# Side-chain swaps in a minibinder against a bacterial CRM domain-containing protein

This site on a bacterial CRM domain-containing protein posed a problem of mixed chemistry. Acidic side chains lay close to arginines, with small nonpolar patches among them, so a binder group attracted to one neighbour could easily be repelled by the next.

The target sequence was: MTGQQEQAKLMGSDRRYLRSVAHHLQPVVHIGKTGVTANVLAEIDRALEQHELIKIRILDFKAEKKTLSQTIAADTGSEMVGIVGHISMFYRQHPDPERRHIDIPSRTR

The starting design, a helical minibinder of 70 residues, was: SRERTRRRVEELREFHGRRLRAAEESFAAIAESEAFKAAGGDLEALNEVLQAVLAIIRDGMEENLREILQ

Here is the predicted structure of the unmutated complex.
């Protein structure tokens, strides 16, 4: 077994739930033509730290948006929960139980 | 309480440790991959991204610990 059981992965129902929670959120990070720089990665990391669930607006990368989002998820240790138009949504649970904001119903046992 | 603080610190250390190891393993695998080599194999550029990611993880861990221990 990989570390998947110790680091629970999002199930399809979890992603649907997170997408519904994210519906009313505003993008907190915008990625322009210069792409994903070290400064952008740091900004994304801080946003995930603060909010756990975020939207990122990706400009002018329509054909490459999925690949770019997958790279962002890997580099920030987050999970991609959806892409709608120019918006990509990411989730990363805060490691401190007392700082967590998002309660995923399937994981509250 | 000390037990509550210890548990929080241990969770942070394990989380950030996993991210550090995963980042190093992922970048090492990319460096050895045929796709990377076929694309030109720019190890310097790859390492610069890795170092940025590692720095971000380490800075986050320090901030998390500072918040718990203040």
């Amino acid at each position: 077994m990989t570390g998947q059981q110790e680091q629970a992965k999002l199930m399809g129902s979890d992603r649907r739930y997170l997408r519904s929670v994210a519906h009313h959120l505003q993008p907190v990070v915008h990625i322009g033509k210069t792409g994903v720089t070290a400064n952008v990665l740091a900004e994304i990391d801080r946003a995930l730290e603060q909010h756990e669930l975020i939207k990122i607006r990706i400009l002018d990368f329509k054909a490459e948006k999925k690949t770019l989002s997958q790279t962002i998820a890997a580099d920030t240790g987050s999970e991609m929960v959806g892409i709608v138009g120019h918006i990509s949504m990411f989730y990363r649970q805060h490691p401190d139980p007392e700082r967590r904001h998002i309660d995923i119903p399937s994981r509250t046992r | 309480s000390r037990e509550r603080t210890r548990r929080r610190v241990e969770e942070l250390r394990e989380f950030h440790g996993r991210r550090l190891r995963a980042a190093e393993e992922s970048f090492a695998a990319i460096a050895e991959s045929e796709a990377f080599k076929a694309a030109g194999g720019d190890l310097e550029a790859l390492n610069e991204v890795l170092q940025a990611v590692l720095a971000i993880i380490r800075d986050g861990m320090e901030e998390n610990l500072r918040e718990i221990l203040q």

Every structure and binding outcome described here was predicted by computer rather than measured. Each step applied one or more swaps to the best design so far and was judged against it. Target residues are identified as such, and all others belong to the binder.

Step 1. R8Q replaced an arginine on helix 1 that formed salt bridges with target D96 and E98 and also rested against the latter. Predicted affinity was far lower, and the variant could not be placed reliably on the target. Glutamine can form hydrogen bonds but is shorter and uncharged, so it probably could not hold this acidic loop as arginine had.

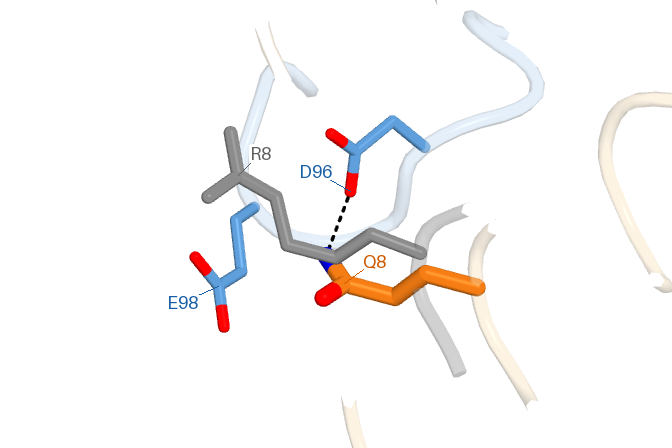
R8Q is shown with the old side chain in gray, the new one in orange, and target D96 and E98 in blue. The close-ups each come from a single predicted structure, whose polar contacts are dashed; the text goes by what most predictions agree on, which may be fewer bonds.

Step 2. L12V, I56E and N64F were made together. L12 on helix 1 had touched target P95 and D96. On helix 3, I56 had lain against target L41, A42 and D45, and N64 had hydrogen-bonded to target E49. The combination came out far behind in the prediction, with no dependable binding arrangement. An acid on a partly nonpolar patch was a plausible cause, although the three effects could not be separated.

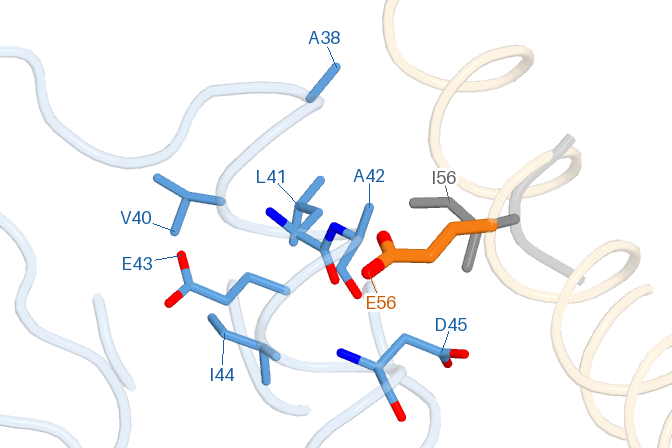
I56E is overlaid on the earlier design's pose, near target L41, A42 and D45.

Step 3. E67R reversed the charge of a helix 3 glutamate that paired with target R99 but also sat close to the acidic target E49. Computed binding went up, making this the best design so far. R67 now faced a like charge in target R99, while R8 and E11 gained contact with target P97, and R18 with target Q7. Relief from the neighbouring acid, together with these added contacts, may have outweighed the lost salt bridge.

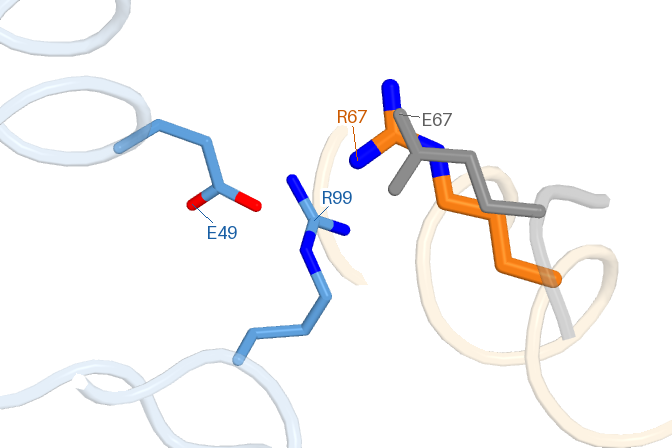
E67R is shown with target E49 and R99.

Step 4. N64H put a histidine in place of the asparagine that hydrogen-bonded to target E49. Predicted affinity was essentially unchanged, and asparagine stayed. Histidine preserved the hydrogen bond and also lay against target E49, H94 and P95, which suggested that extra surface contact added little at this position.

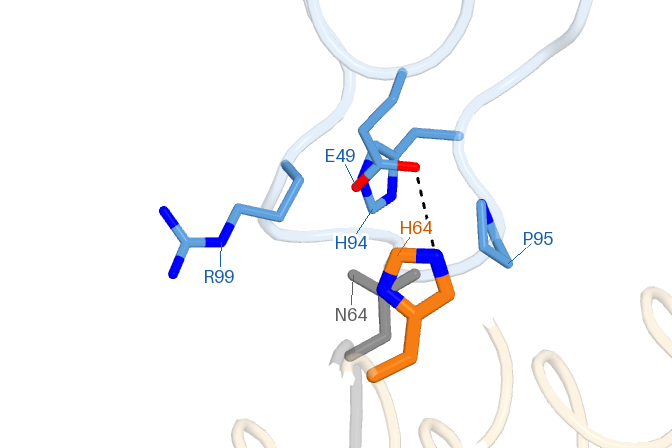
N64H appears beside target E49, H94, P95 and R99.

Step 5. R67Y exchanged the arginine lying near the positive charge of target R99 for tyrosine. The result was a predicted gain, and the swap was carried forward. Y67 rested against target R99, and N64 picked up a hydrogen bond to that same arginine. A neutral aromatic ring probably suited this spot because it offered a broad packing surface while repelling neither of the opposite charges nearby.

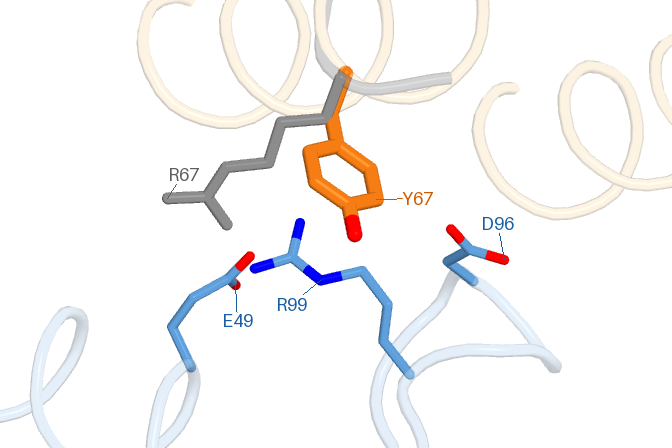
R67Y is drawn with target E49, D96 and R99.

Step 6. F15E, A55N and Y67E were combined. F15 on helix 1 had packed against target R92 and P95, A55 on helix 3 had made no lasting contact, and Y67 had leaned on target R99. Computed binding went down sharply, and no reliable complex emerged. Replacing two contacting rings with acids was the likely cause. Glutamate had already ranked below arginine and tyrosine at position 67, but its share of this loss was unknown.

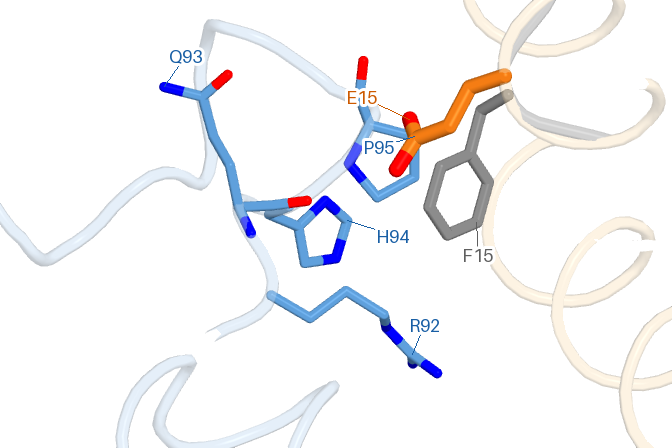
F15E is laid onto the earlier design's pose beside target R92, Q93, H94 and P95.

Step 7. E11M, S26K and I56K came as a set. On helix 1, E11 had touched target P97 and paired with target R100, while S26 had hydrogen-bonded to target D75. I56 had covered target L41, A42 and D45. The modelled interaction got much weaker. M11 still touched the proline but made no salt bridge, K26 paired with target D75, and K56 found no stable partner. R19 also lost its hydrogen bond to the backbone of target T76, and V53 its contact with target D75. Lost packing at position 56 may have loosened the surrounding interface, though no swap was isolated.

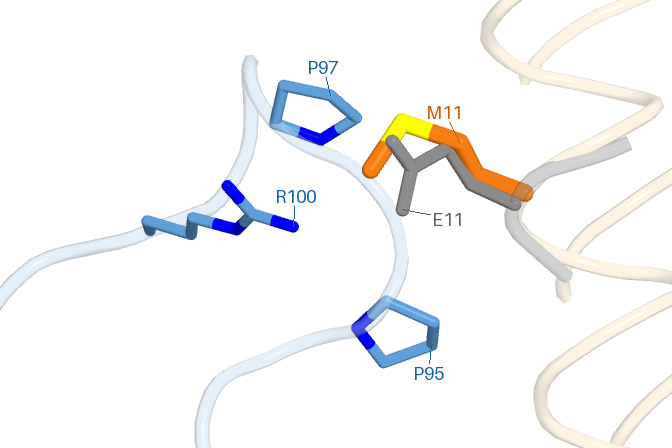
E11M is shown near target P95, P97 and R100.

Step 8. F15Q changed only the phenylalanine lying against target R92 and P95. A large predicted loss followed, leaving the binder's placement uncertain. Aromatic rings pack well against both proline and the flat end of arginine, and a flexible polar amide was probably a poor substitute.

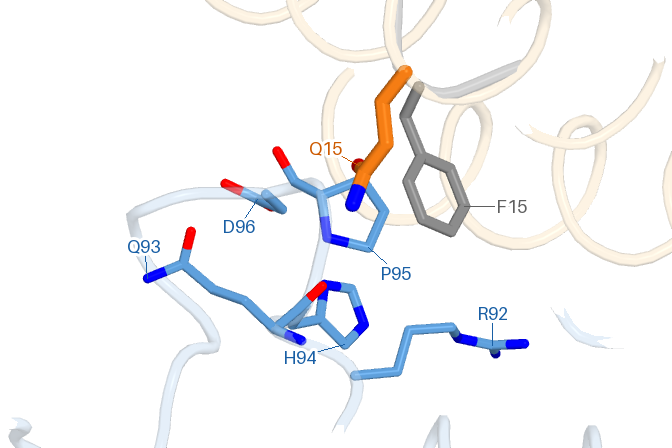
F15Q is superimposed on the earlier design's pose, along the target loop from R92 to D96.

Step 9. E11H replaced the glutamate that touched target P97 and formed a salt bridge with target R100. This variant came out behind in the prediction. H11 kept the proline contact without the salt bridge. Elsewhere R8 gained packing against target D96, and R19 lost a hydrogen bond to the backbone of target D75. Either missing polar interaction could have contributed.

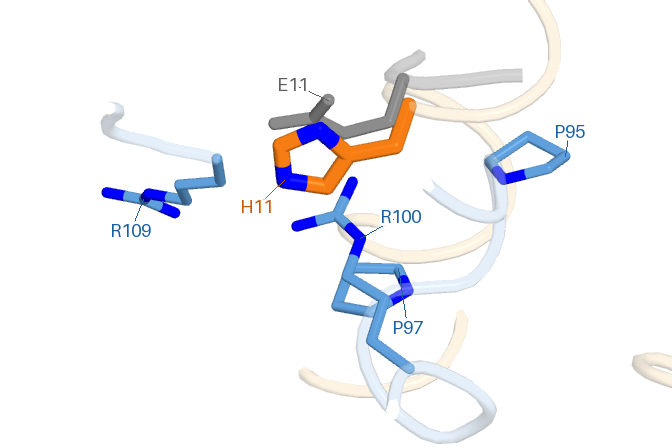
E11H appears with target P95, P97, R100 and R109.

Step 10. R8V put a short, branched side chain in place of the arginine that paired with target D96 and E98 and lay against target P97 and E98. Predicted affinity was much lower. V8 merely touched target D96, E11 lost both its partners, and R19 lost its bond to the backbone of target D75. Together with the glutamine swap, this suggested that position 8 needed a positive charge on a long side chain.

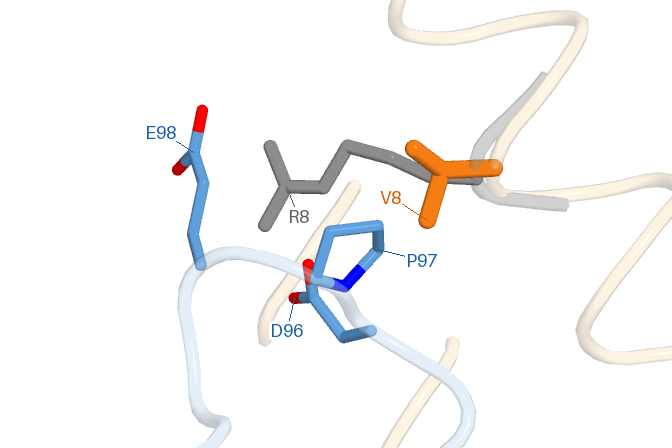
R8V is drawn beside target D96, P97 and E98.

Step 11. L12F, R19E and Y67W were introduced at once. L12 had touched target P95, and Y67 target R99. R19 on helix 1 had paired with target D45 and hydrogen-bonded to the backbone of target D75 and T76, despite lying near target R92. The variant fell far behind in the prediction and had no well-defined position on the target. Glutamate at position 19 would face an acid and could not donate those hydrogen bonds, a plausible explanation, but the two bulkier rings might also have interfered.

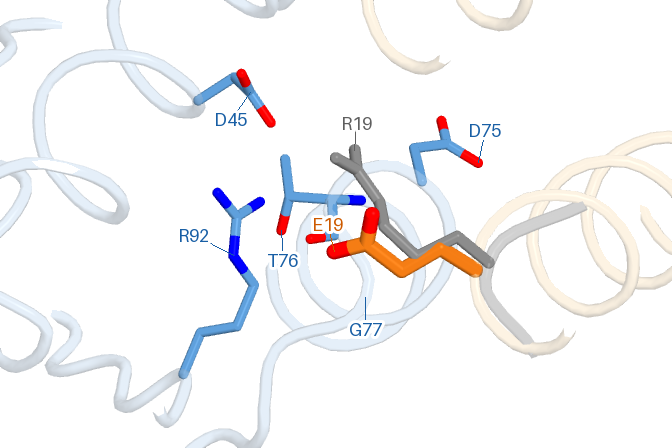
R19E is overlaid on the earlier design's pose among target D45, D75, T76 and R92.

Step 12. A23V, F27Y and V49H were tried together. On helix 1, A23 had grazed target A74 and D75, and F27 had rested against that aspartate. V49 on helix 3 had only brushed target L41. Computed binding stayed about level, and the set was not kept. V23 remained marginal, while Y27 and H49 both hydrogen-bonded to target D75. The new bonds may have done little more than repay the cost of displacing water from the acid.

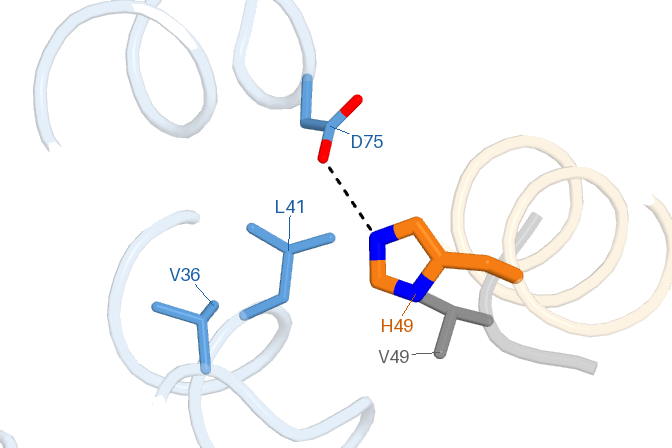
V49H is shown with target V36, L41 and D75.

Step 13. F15A trimmed the side chain resting on target R92 and P95 down to a methyl group. The modelled interaction became far weaker, with no trustworthy arrangement of the two chains. Since alanine added no polar group, the loss it shared with glutamine was most simply explained by the missing ring.

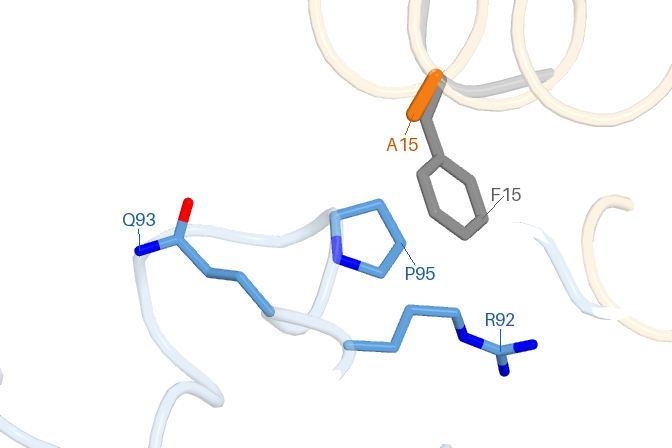
F15A is placed on the earlier design's pose next to target R92, Q93 and P95.

Step 14. I56E, this time alone, replaced the isoleucine seated against target L41, A42 and D45. Computed binding dropped steeply, and the prediction did not settle on a complex. Glutamate would have brought a charge onto nonpolar surface and next to another acid. Lysine had also lost this contact in step 7, consistent with a need for hydrophobic packing here.

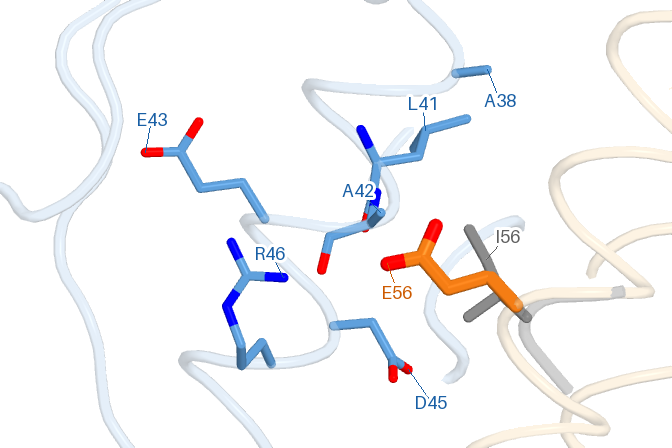
I56E is laid onto the earlier design's pose, with target A38, L41, A42 and D45.

Step 15. G60R added a long, basic side chain at a helix 3 glycine that had no persistent target contact. The prediction showed neither a clear gain nor a clear loss, so glycine remained. R60 paired with target D45 and touched target E49, but approached the like charge of target R92. E63 gained a salt bridge to target R99 while nearing target E49. Meanwhile E11 lost its contacts, and R19 its bond to the backbone of target D75. These changes apparently cancelled out.

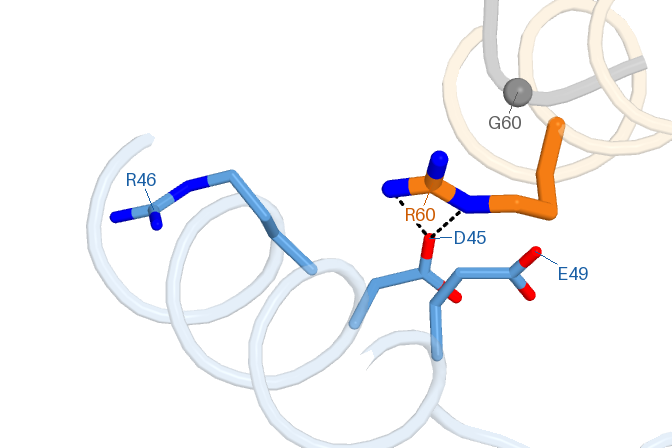
G60R appears near target D45, R46 and E49.

Step 16. N64D turned the amide that hydrogen-bonded to target E49 and R99 into an acid of nearly the same shape. Predicted affinity was far lower, and the binding geometry could not be established. Aspartate probably replaced a hydrogen bond to target E49 with repulsion. Histidine, which like asparagine can donate that bond, had been tolerated.

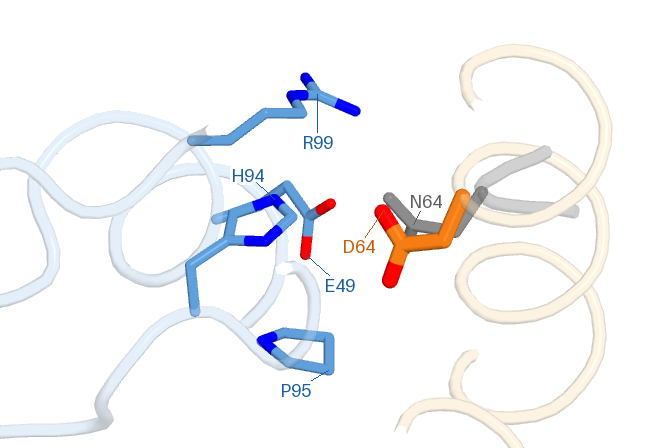
N64D is superimposed on the earlier design's pose beside target E49, H94, P95 and R99.

Step 17. I68L moved the branch point of a helix 3 side chain that packed against target D96. The predicted loss was large. L68 only skimmed that aspartate, R4 no longer packed against target E98, and E11 lost target P97 and R100. The altered shape may have disturbed the fit along this loop, but the contacts did not fully explain so large an effect.

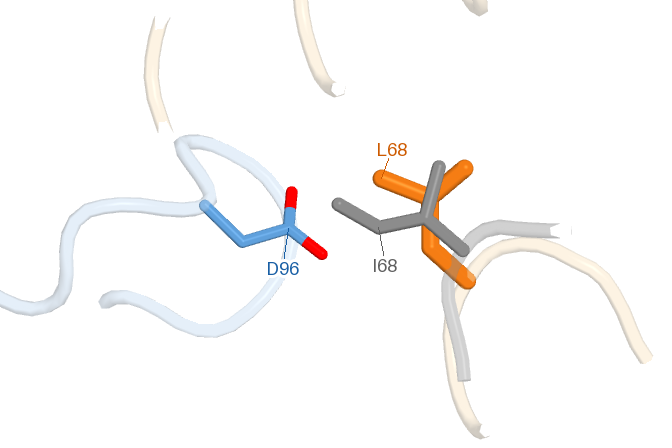
I68L is drawn with target D96.

Step 18. L12A, F27Y and V49R were made together. L12 had lain against target P95 and F27 against target D75, while V49 had scarcely reached target L41. The variant came out ahead in the prediction and became the best design so far. A12 kept only a faint contact with the proline, and Y27 hydrogen-bonded to target D75. R49 formed a salt bridge with that same acid and a hydrogen bond to the backbone of target V36. E63 paired with target R99, close to target E49, while E11 lost its contacts and R4 its packing against target E98. The polar network around target D75 probably outweighed these losses, although the gain belonged to the three swaps jointly.

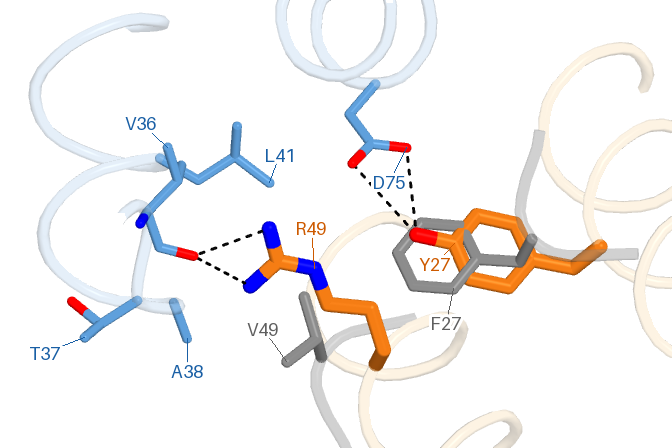
V49R and F27Y are shown with target V36, L41 and D75.

Step 19. R49Y replaced the arginine that linked target D75 with the backbone of target V36. Computed binding went down, so arginine was retained. Y49 hydrogen-bonded to target D75 but made neither the salt bridge nor the backbone bond, and V53 lost contact with that aspartate. This suggested that arginine's charge and its ability to engage both partners mattered, which also fitted the level result for the histidine-containing set in step 12.

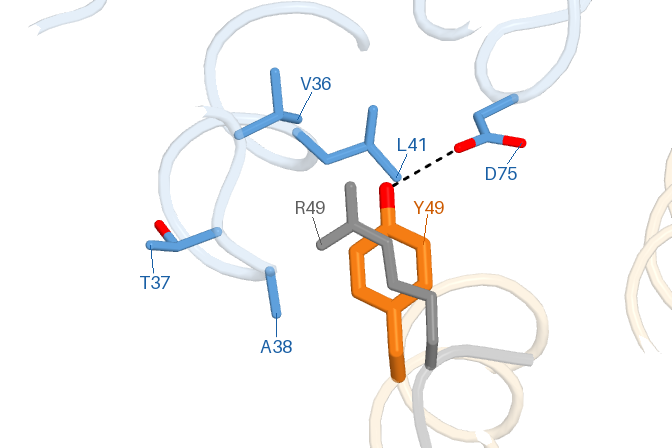
R49Y appears beside target V36, L41 and D75.

The best design overall came from step 18. It differed from the start by L12A, F27Y, V49R and E67Y, its predicted affinity was far higher, and its interface was modelled with confidence.

Its sequence was: SRERTRRRVEEAREFHGRRLRAAEESYAAIAESEAFKAAGGDLEALNERLQAVLAIIRDGMEENLRYILQ

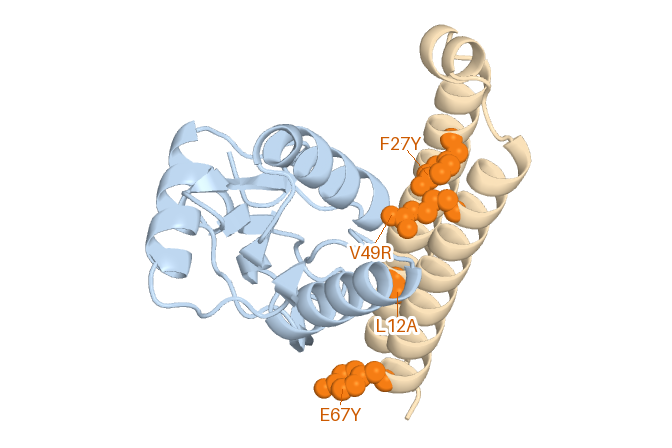
The whole final complex is shown with the target in pale blue, the binder in pale orange, and the side chains that differ from the start as orange spheres.

The predictions favored a binder with nonpolar anchors flanked by arginines. The anchors were an aromatic ring at position 15, against target R92 and P95, and a hydrophobic side chain at 56, against target L41 and A42. Arginine was preferred at 8 for target D96 and E98, and at 49 for target D75 and the backbone of target V36. R19 linked target D45 to the backbone of target T76, and Y27 hydrogen-bonded to target D75, though neither position was tested alone. Near the opposite charges of target E49 and R99, the predictions favored a hydrogen-bond donor at 64 and a neutral tyrosine at 67. They disfavored acids at 56 and 64, removal of the ring at 15, shorter neutral side chains at 8, and even leucine in place of isoleucine at 68.